# Side-chain edits in a nanobody directed at a PsbP C-terminal domain-containing protein

The target is a PsbP C-terminal domain-containing protein from Flavobacteriaceae.

Target sequence: MKKIFLSIIVILLFNFSFSQDKLLTFEKNDYSINYPDTWKLDTSGQMDSEFILFSALTSNDEFRENINLVIQDLGEQKMTMPEFVKLSESQIKAYTSNGKVIESKGDNFSHSIVFSGFVANNDLKFKQLYFLKNNKIYVITFTALENSYDSYLKTGNEILNSFKLK

Starting nanobody sequence: QVQLQESGGGLVQAGGSLRLSCKASGIPIGRGSQTWYRQAPGKERELVALIPTSHAFNTVDSVKGRFTISRDNVQNTVYLEMNNLKPEDTAVYYCNAQRSFTNNRYWGQGTQVTVSS

Co-folded model of the target and the binder:
């Protein structure tokens, strides 16, 4: 009896070990990002994105959490990170009656911002990372339903924090 | 290439009116949001009015009831109607366009508005 129970426990623990997602890398000349193979990569350029990563489909399929990258060439604007952040925060607050900045911190070359608002008939919550390099701002945005944000945040942060400028 | 060109600025007496235009090329403005910003000498650039993809626009308190933002999708142009102008409205006015709420911001070169007392 004891040997049979020990064998069952080992098999169950061994089966849990095989449920991990594999990480994929999307690599370009100027950046890279890692993401779980359960997320879908779209490089079609929709919404002027460099890419969009969509969360795994669920049985309900009401909203797919996503991470996108947009690169803004500053051109003649000569904008600093603090200036870009200030203008971005003003747009967030003006866009919707309940748009708000929850957290905003960074330095002259990188910035992290968390905000929420009612957008396209959804209560959404966002985390953006900004990186300034070579007169460009790289904007990576994690978007979720407000009521699902916390449940996706660990995976969202793992993807966001894997972003590397080269 | 996306380009925004502001026009319609100039010198106006206090209490007067101006209509600013922002003509876009390389981006269809009806699929995103547009914003007017202004920058007075020695001041930071500030938001004045925003029009989202939907039609309800928003303005900051200092210009509420005096300024209106609108767009014409056929002409691919955004407007700022400015009424009852005050000397404190003197600034360079910049048009800004986004393709979505969180993505891409394009800027024009600006147009000067000067309100004399």

All structures and binding effects described here are inferred by computation, and none has been measured.

(1) The first mutant changes F to Y at position 101, in CDR3 of the nanobody (numbered sequentially along the chain), and ranks far worse than the starting design, which serves as the template. The binder's F101 lies against the target's I92, Y95, F115, V119 and F126, a largely hydrophobic group. With tyrosine, the nanobody cannot be placed on the target with confidence. The added hydroxyl is plausibly too bulky or too polar for this site, and phenylalanine stays.

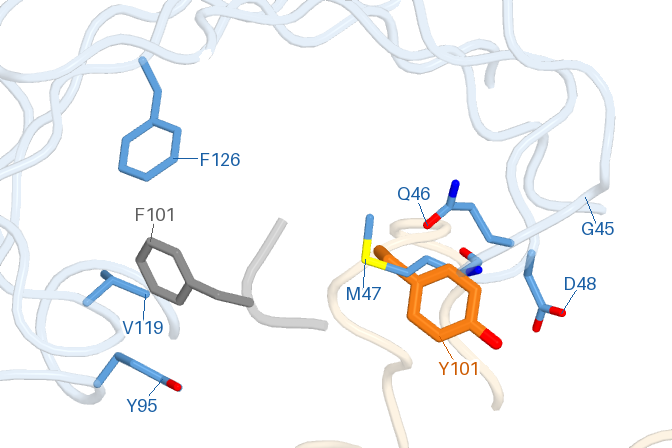
F to Y at position 101, overlaid on the template's pose, with the old side chain in gray, the new one in orange, and target residues including Y95, V119 and F126 in blue. These views use one predicted model apiece and draw its polar contacts as dashes; the discussion ignores those that don't recur across predictions.

(2) With R to N at position 99, the mutant is far inferior by the score. In the template, R99 of CDR3 rests against the target's loop residues M47 and D48 and forms a salt bridge with the latter. Asparagine is shorter and neutral, so it cannot reproduce that charge pairing, which may be why no reliable complex emerges. The template keeps its arginine.

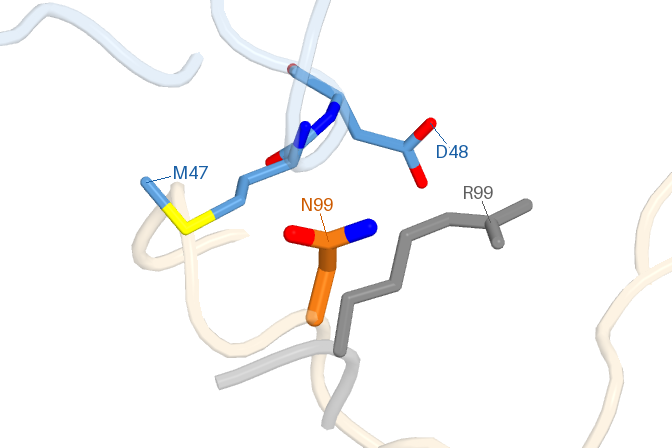
R to N at position 99, overlaid on the template's pose beside target residues M47 and D48.

(3) Three CDR3 edits come together, F to S at position 101, T to S at position 102 and N to S at position 104, and the modelled interface deteriorates sharply. Besides the hydrophobic contacts of F101, the template has T102 touching the target's F115, F126 and T141 and hydrogen bonding through its backbone to target Q128, while N104 meets target V70. Serines offer much less surface to these mostly nonpolar partners, and the mutant has no dependable binding mode. The loss cannot be assigned to any one edit, and none is kept.

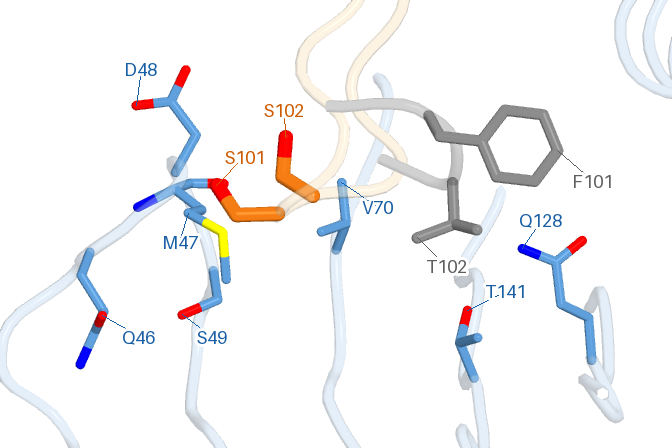
F to S at position 101 and T to S at position 102, overlaid on the template's pose near target residues M47, V70, Q128 and T141.

(4) A mutant combining N to L at position 58, R to G at position 105 and Y to Q at position 106 ranks far worse. The template's N58, in CDR2, hydrogen bonds to the backbone of target A94, and its Y106 to target D48. Its R105 lies along the target's F84 and S88, with a hydrogen bond to Q91 and another, from its backbone, to Q72. The mutant's position on the target is uncertain. Lost polar contacts and a loop loosened by glycine could both contribute, but their effects are not separated. The template is unchanged.

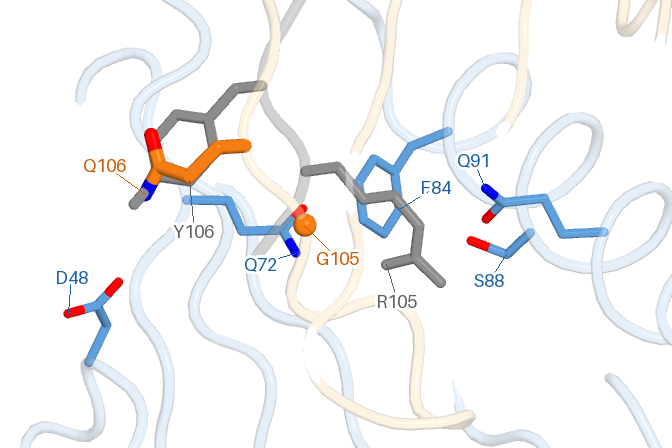
R to G at position 105 and Y to Q at position 106, with target residues D48, Q72, F84, S88 and Q91.

(5) With P to R at position 52, N to R at position 104 and R to M at position 105, the modelled interface improves greatly. In CDR2, R52 keeps the proline's contact with target Y95 and adds a hydrogen bond to its backbone, which proline cannot donate. The binder's R104 touches target V70, as the asparagine did. M105 retains the backbone hydrogen bond to target Q72 and settles against that residue, giving up the target's F84, S88 and Q91. Elsewhere, the binder's F101 and T102 leave target F126, and its Y37 loses a hydrogen bond to the backbone of target L87. The new bond at position 52 may help, although no edit can be credited alone. This mutant becomes the template.

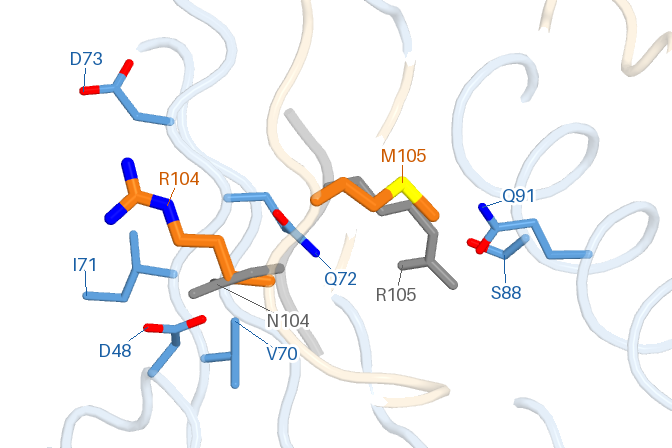
R to M at position 105 and N to R at position 104, with target residues including D48, V70, Q72 and Q91.

(6) Changing R to I at position 104 gives a mutant far inferior to the new template by the score. Both side chains touch target V70. The binder's F101 regains target F126 and its M105 reaches target Q91, while its N103 loses contact with target M47. These shifts do not readily explain so large a fall. A long, positively charged side chain may suit a surface that includes the target's acidic D48 and D73, though no salt bridge from R104 is modelled. Arginine is retained.

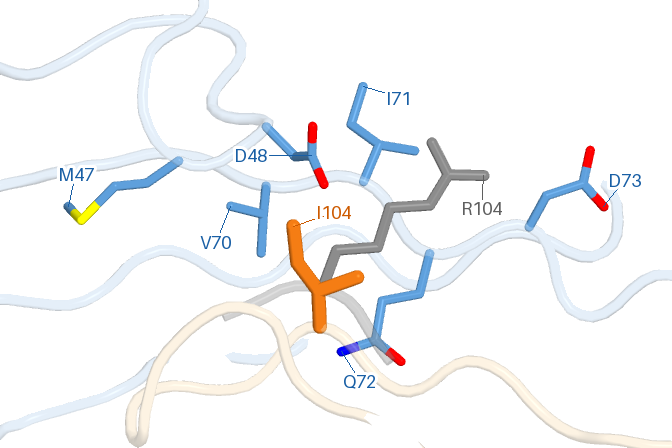
R to I at position 104, with target residues including M47, D48, V70 and D73.

(7) The edit N to Y at position 58 ranks better. The template's asparagine hydrogen bonds to the backbone of A94, in a target helix, whereas tyrosine rests against that alanine. Covering this small nonpolar residue with a broad ring appears to be worth more than the hydrogen bond it replaces. Y58 is carried into the template.

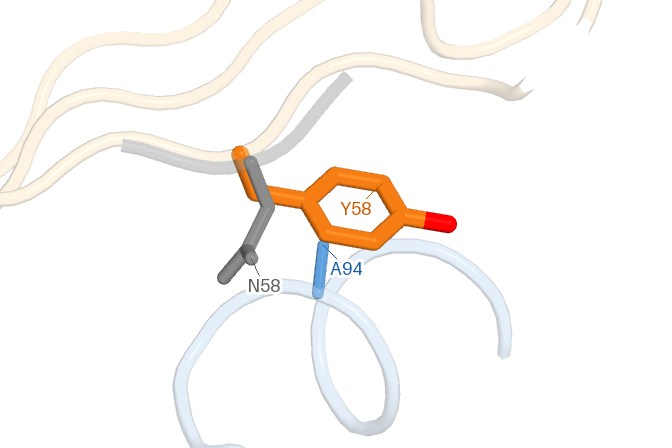
N to Y at position 58, beside target residue A94.

(8) The modelled interface deteriorates with L to N at position 50. This CDR2 leucine spans the target's A94 and Y95, but asparagine reaches only A94. Other contacts rearrange: the binder's Y37 gains a hydrogen bond to target Q91 and its M105 meets target F84 and L87, while its R45 parts from target L87 and its Y106 from target D48. The likely cost is poorer hydrophobic cover of the helix at Y95, and the template keeps leucine.

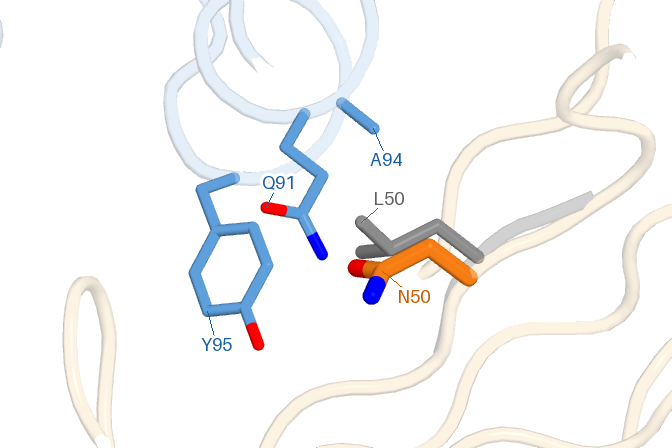
L to N at position 50, facing target residues Q91, A94 and Y95.

(9) A mutant with Y to F at position 58 ranks about level with the template. Phenylalanine lies against target A94 just as tyrosine does, which suggests that the ring matters and the hydroxyl is dispensable. Among the changes farther away, the hydrogen bond to target Q91 passes from the binder's Q98 to its N96, and the CDR3 backbone gains bonds to the target's Q128 and N68, without net benefit. Y58 remains in place.

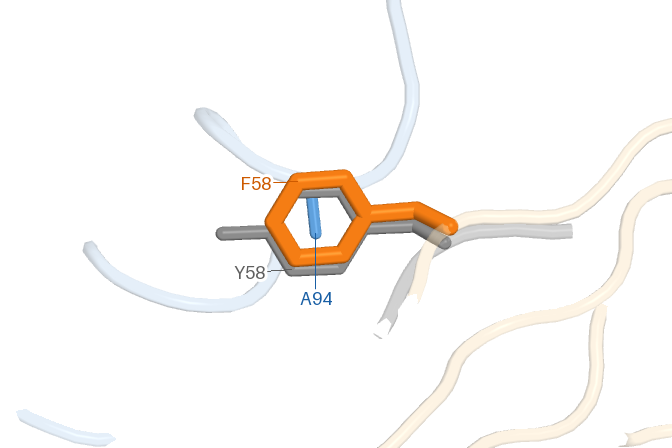
Y to F at position 58, beside target residue A94.

(10) With R to W at position 104, the mutant ranks far worse. Tryptophan leaves target V70 and lies instead against the target's F84, L87, S88 and Q91, in an altered pose. Some contacts form, including a hydrogen bond from the binder's R52 to the backbone of target A94, but its F101 loses target I92 and its Q98 no longer bonds to target Q91. The large ring seems to find its new site at the expense of the rest of the loop. Since isoleucine also fares poorly, hydrophobic bulk appears to be no substitute for arginine, which stays.

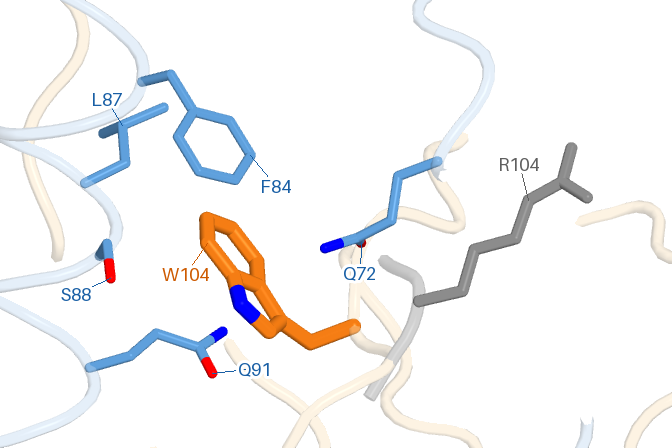
R to W at position 104, with the template overlaid on the mutant's pose near target residues F84, L87, S88 and Q91.

(11) The edit T to L at position 102 is superior by the score. In the template, threonine touches target F115, whereas leucine reaches both F115 and F126. A longer, wholly nonpolar side chain probably fits these aromatic rings more closely and avoids burying a hydroxyl. Nearby, the binder's R104 comes against target D48 as its Y106 moves off it. L102 joins the template.

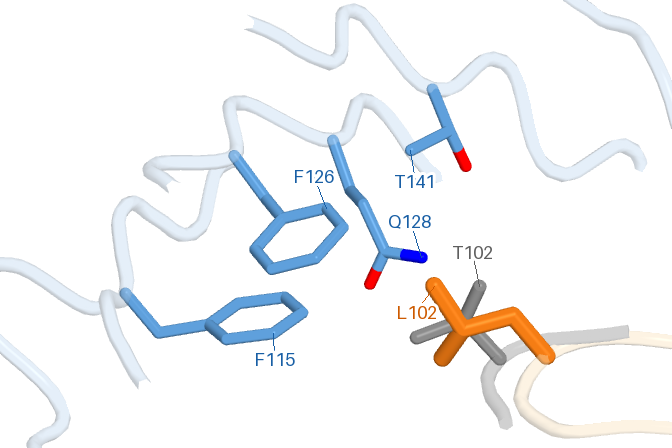
T to L at position 102, with target residues F115, F126, Q128 and T141.

(12) Changing Y to E at position 58 makes the modelled interface deteriorate severely. Glutamate only grazes target A94, which the ring had covered. The binder's framework also loosens, with L47 losing the target's S90 and A94 and R45 losing target L87, although G108 gains a backbone hydrogen bond to target Q77. A carboxylate is a poor partner for an alanine methyl group, and the ring may also help seat its neighbours on the helix. The edit is dropped.

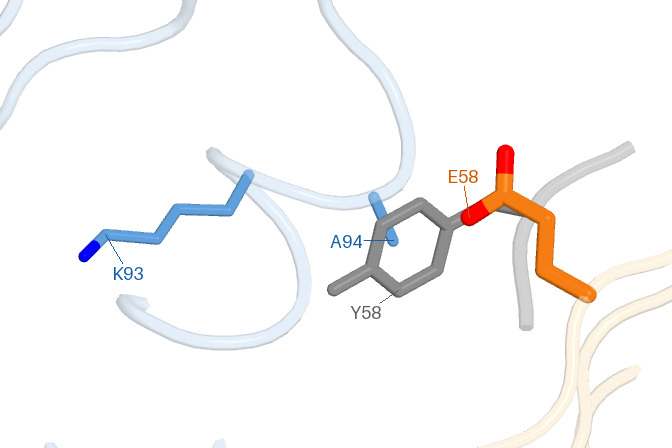
Y to E at position 58, near target residues K93 and A94.

(13) With N to R at position 103, the ranking is essentially unchanged. Both residues touch target M47 and make a backbone hydrogen bond to target Q72. Arginine gives up the asparagine's hydrogen bond to the M47 backbone and leans on target D48, where the binder's R99 loses its close packing. The exchanges seem to cancel, and the template keeps N103.

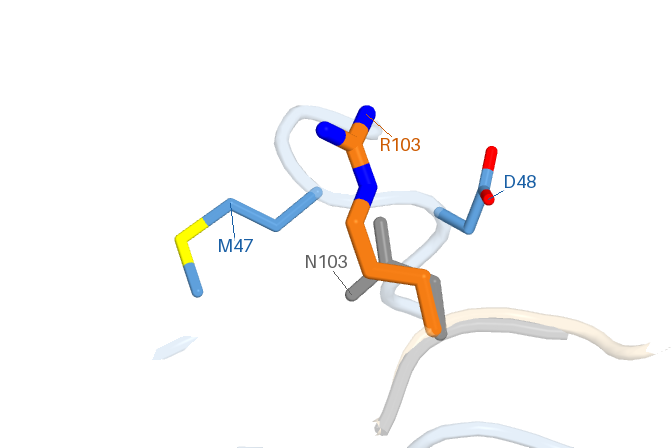
N to R at position 103, with target residues M47 and D48.

(14) A mutant carrying Q to T at position 98 is inferior by the score. This CDR3 glutamine hydrogen bonds to target Q91, which the shorter threonine scarcely reaches. The binder's T35 and Y37 form hydrogen bonds to Q91 instead, and Y37 adds one to the backbone of target L87, yet these apparently do not compensate. Glutamine's reach may be what counts, and it is retained.

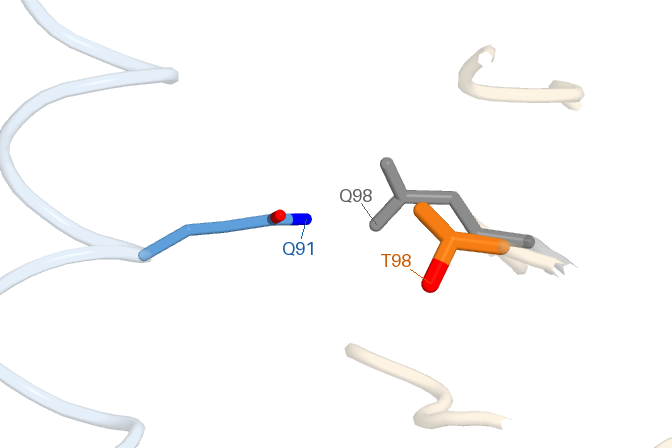
Q to T at position 98, beside target residue Q91.

(15) Together, L to Q at position 50, Y to R at position 58 and S to I at position 100 rank far worse. The template's L50 and Y58 both cover target A94, with L50 also meeting target Y95, while its S100 has no consistent partner. No trustworthy pose is found for the mutant. Placing polar side chains over this nonpolar patch is a plausible cause, in line with mutants 8 and 12, but an effect of I100 cannot be excluded. None of these edits is adopted.

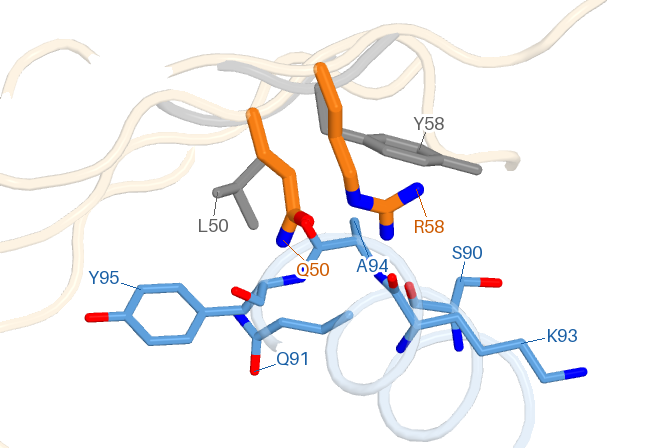
L to Q at position 50 and Y to R at position 58, overlaid on the template's pose along target residues S90, Q91, K93, A94 and Y95.

The best design overall is mutant 11, which ranks far better than the starting nanobody and has a confidently predicted interface. It carries P to R at position 52, N to Y at position 58, T to L at position 102, N to R at position 104 and R to M at position 105.

Final nanobody sequence: QVQLQESGGGLVQAGGSLRLSCKASGIPIGRGSQTWYRQAPGKERELVALIRTSHAFYTVDSVKGRFTISRDNVQNTVYLEMNNLKPEDTAVYYCNAQRSFLNRMYWGQGTQVTVSS

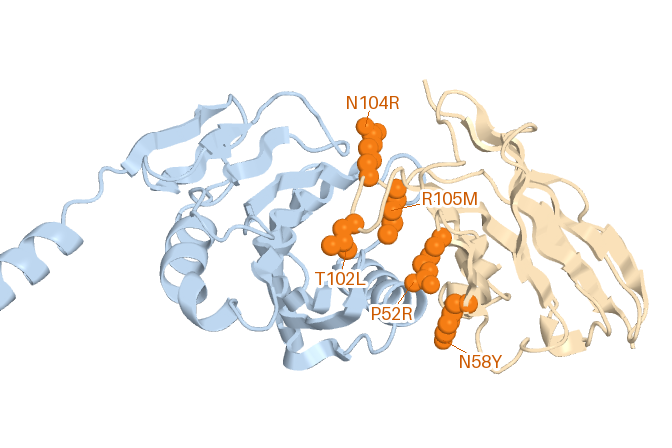
The whole final complex, with the target in pale blue, the binder in pale orange and the side chains that differ from the start as orange spheres.

Against this target, the predictions favor hydrophobic side chains at two sites. In CDR3, F101 and L102 engage the patch formed by the target's I92, Y95, F115, V119 and F126. In CDR2, L50 and an aromatic ring at position 58, either Y or F, cover the target helix around A94. The binder's framework residues Y37, L47 and W107 extend the contact over target L87, S90 and M79, although they are not varied here.

Around these sites, the predictions favor long polar side chains on the binder: R99 for a salt bridge with target D48, R104 beside the same acid, and Q98 for a hydrogen bond to target Q91. The binder's R52 and M105 are supported only as part of a combined change, and position 103 accepts either N or R. The edits to avoid, by predicted binding, are tyrosine at 101, removal of the charge at 99, hydrophobic replacements at 104, a shorter side chain at 98, a small polar residue at 50 and an acidic one at 58.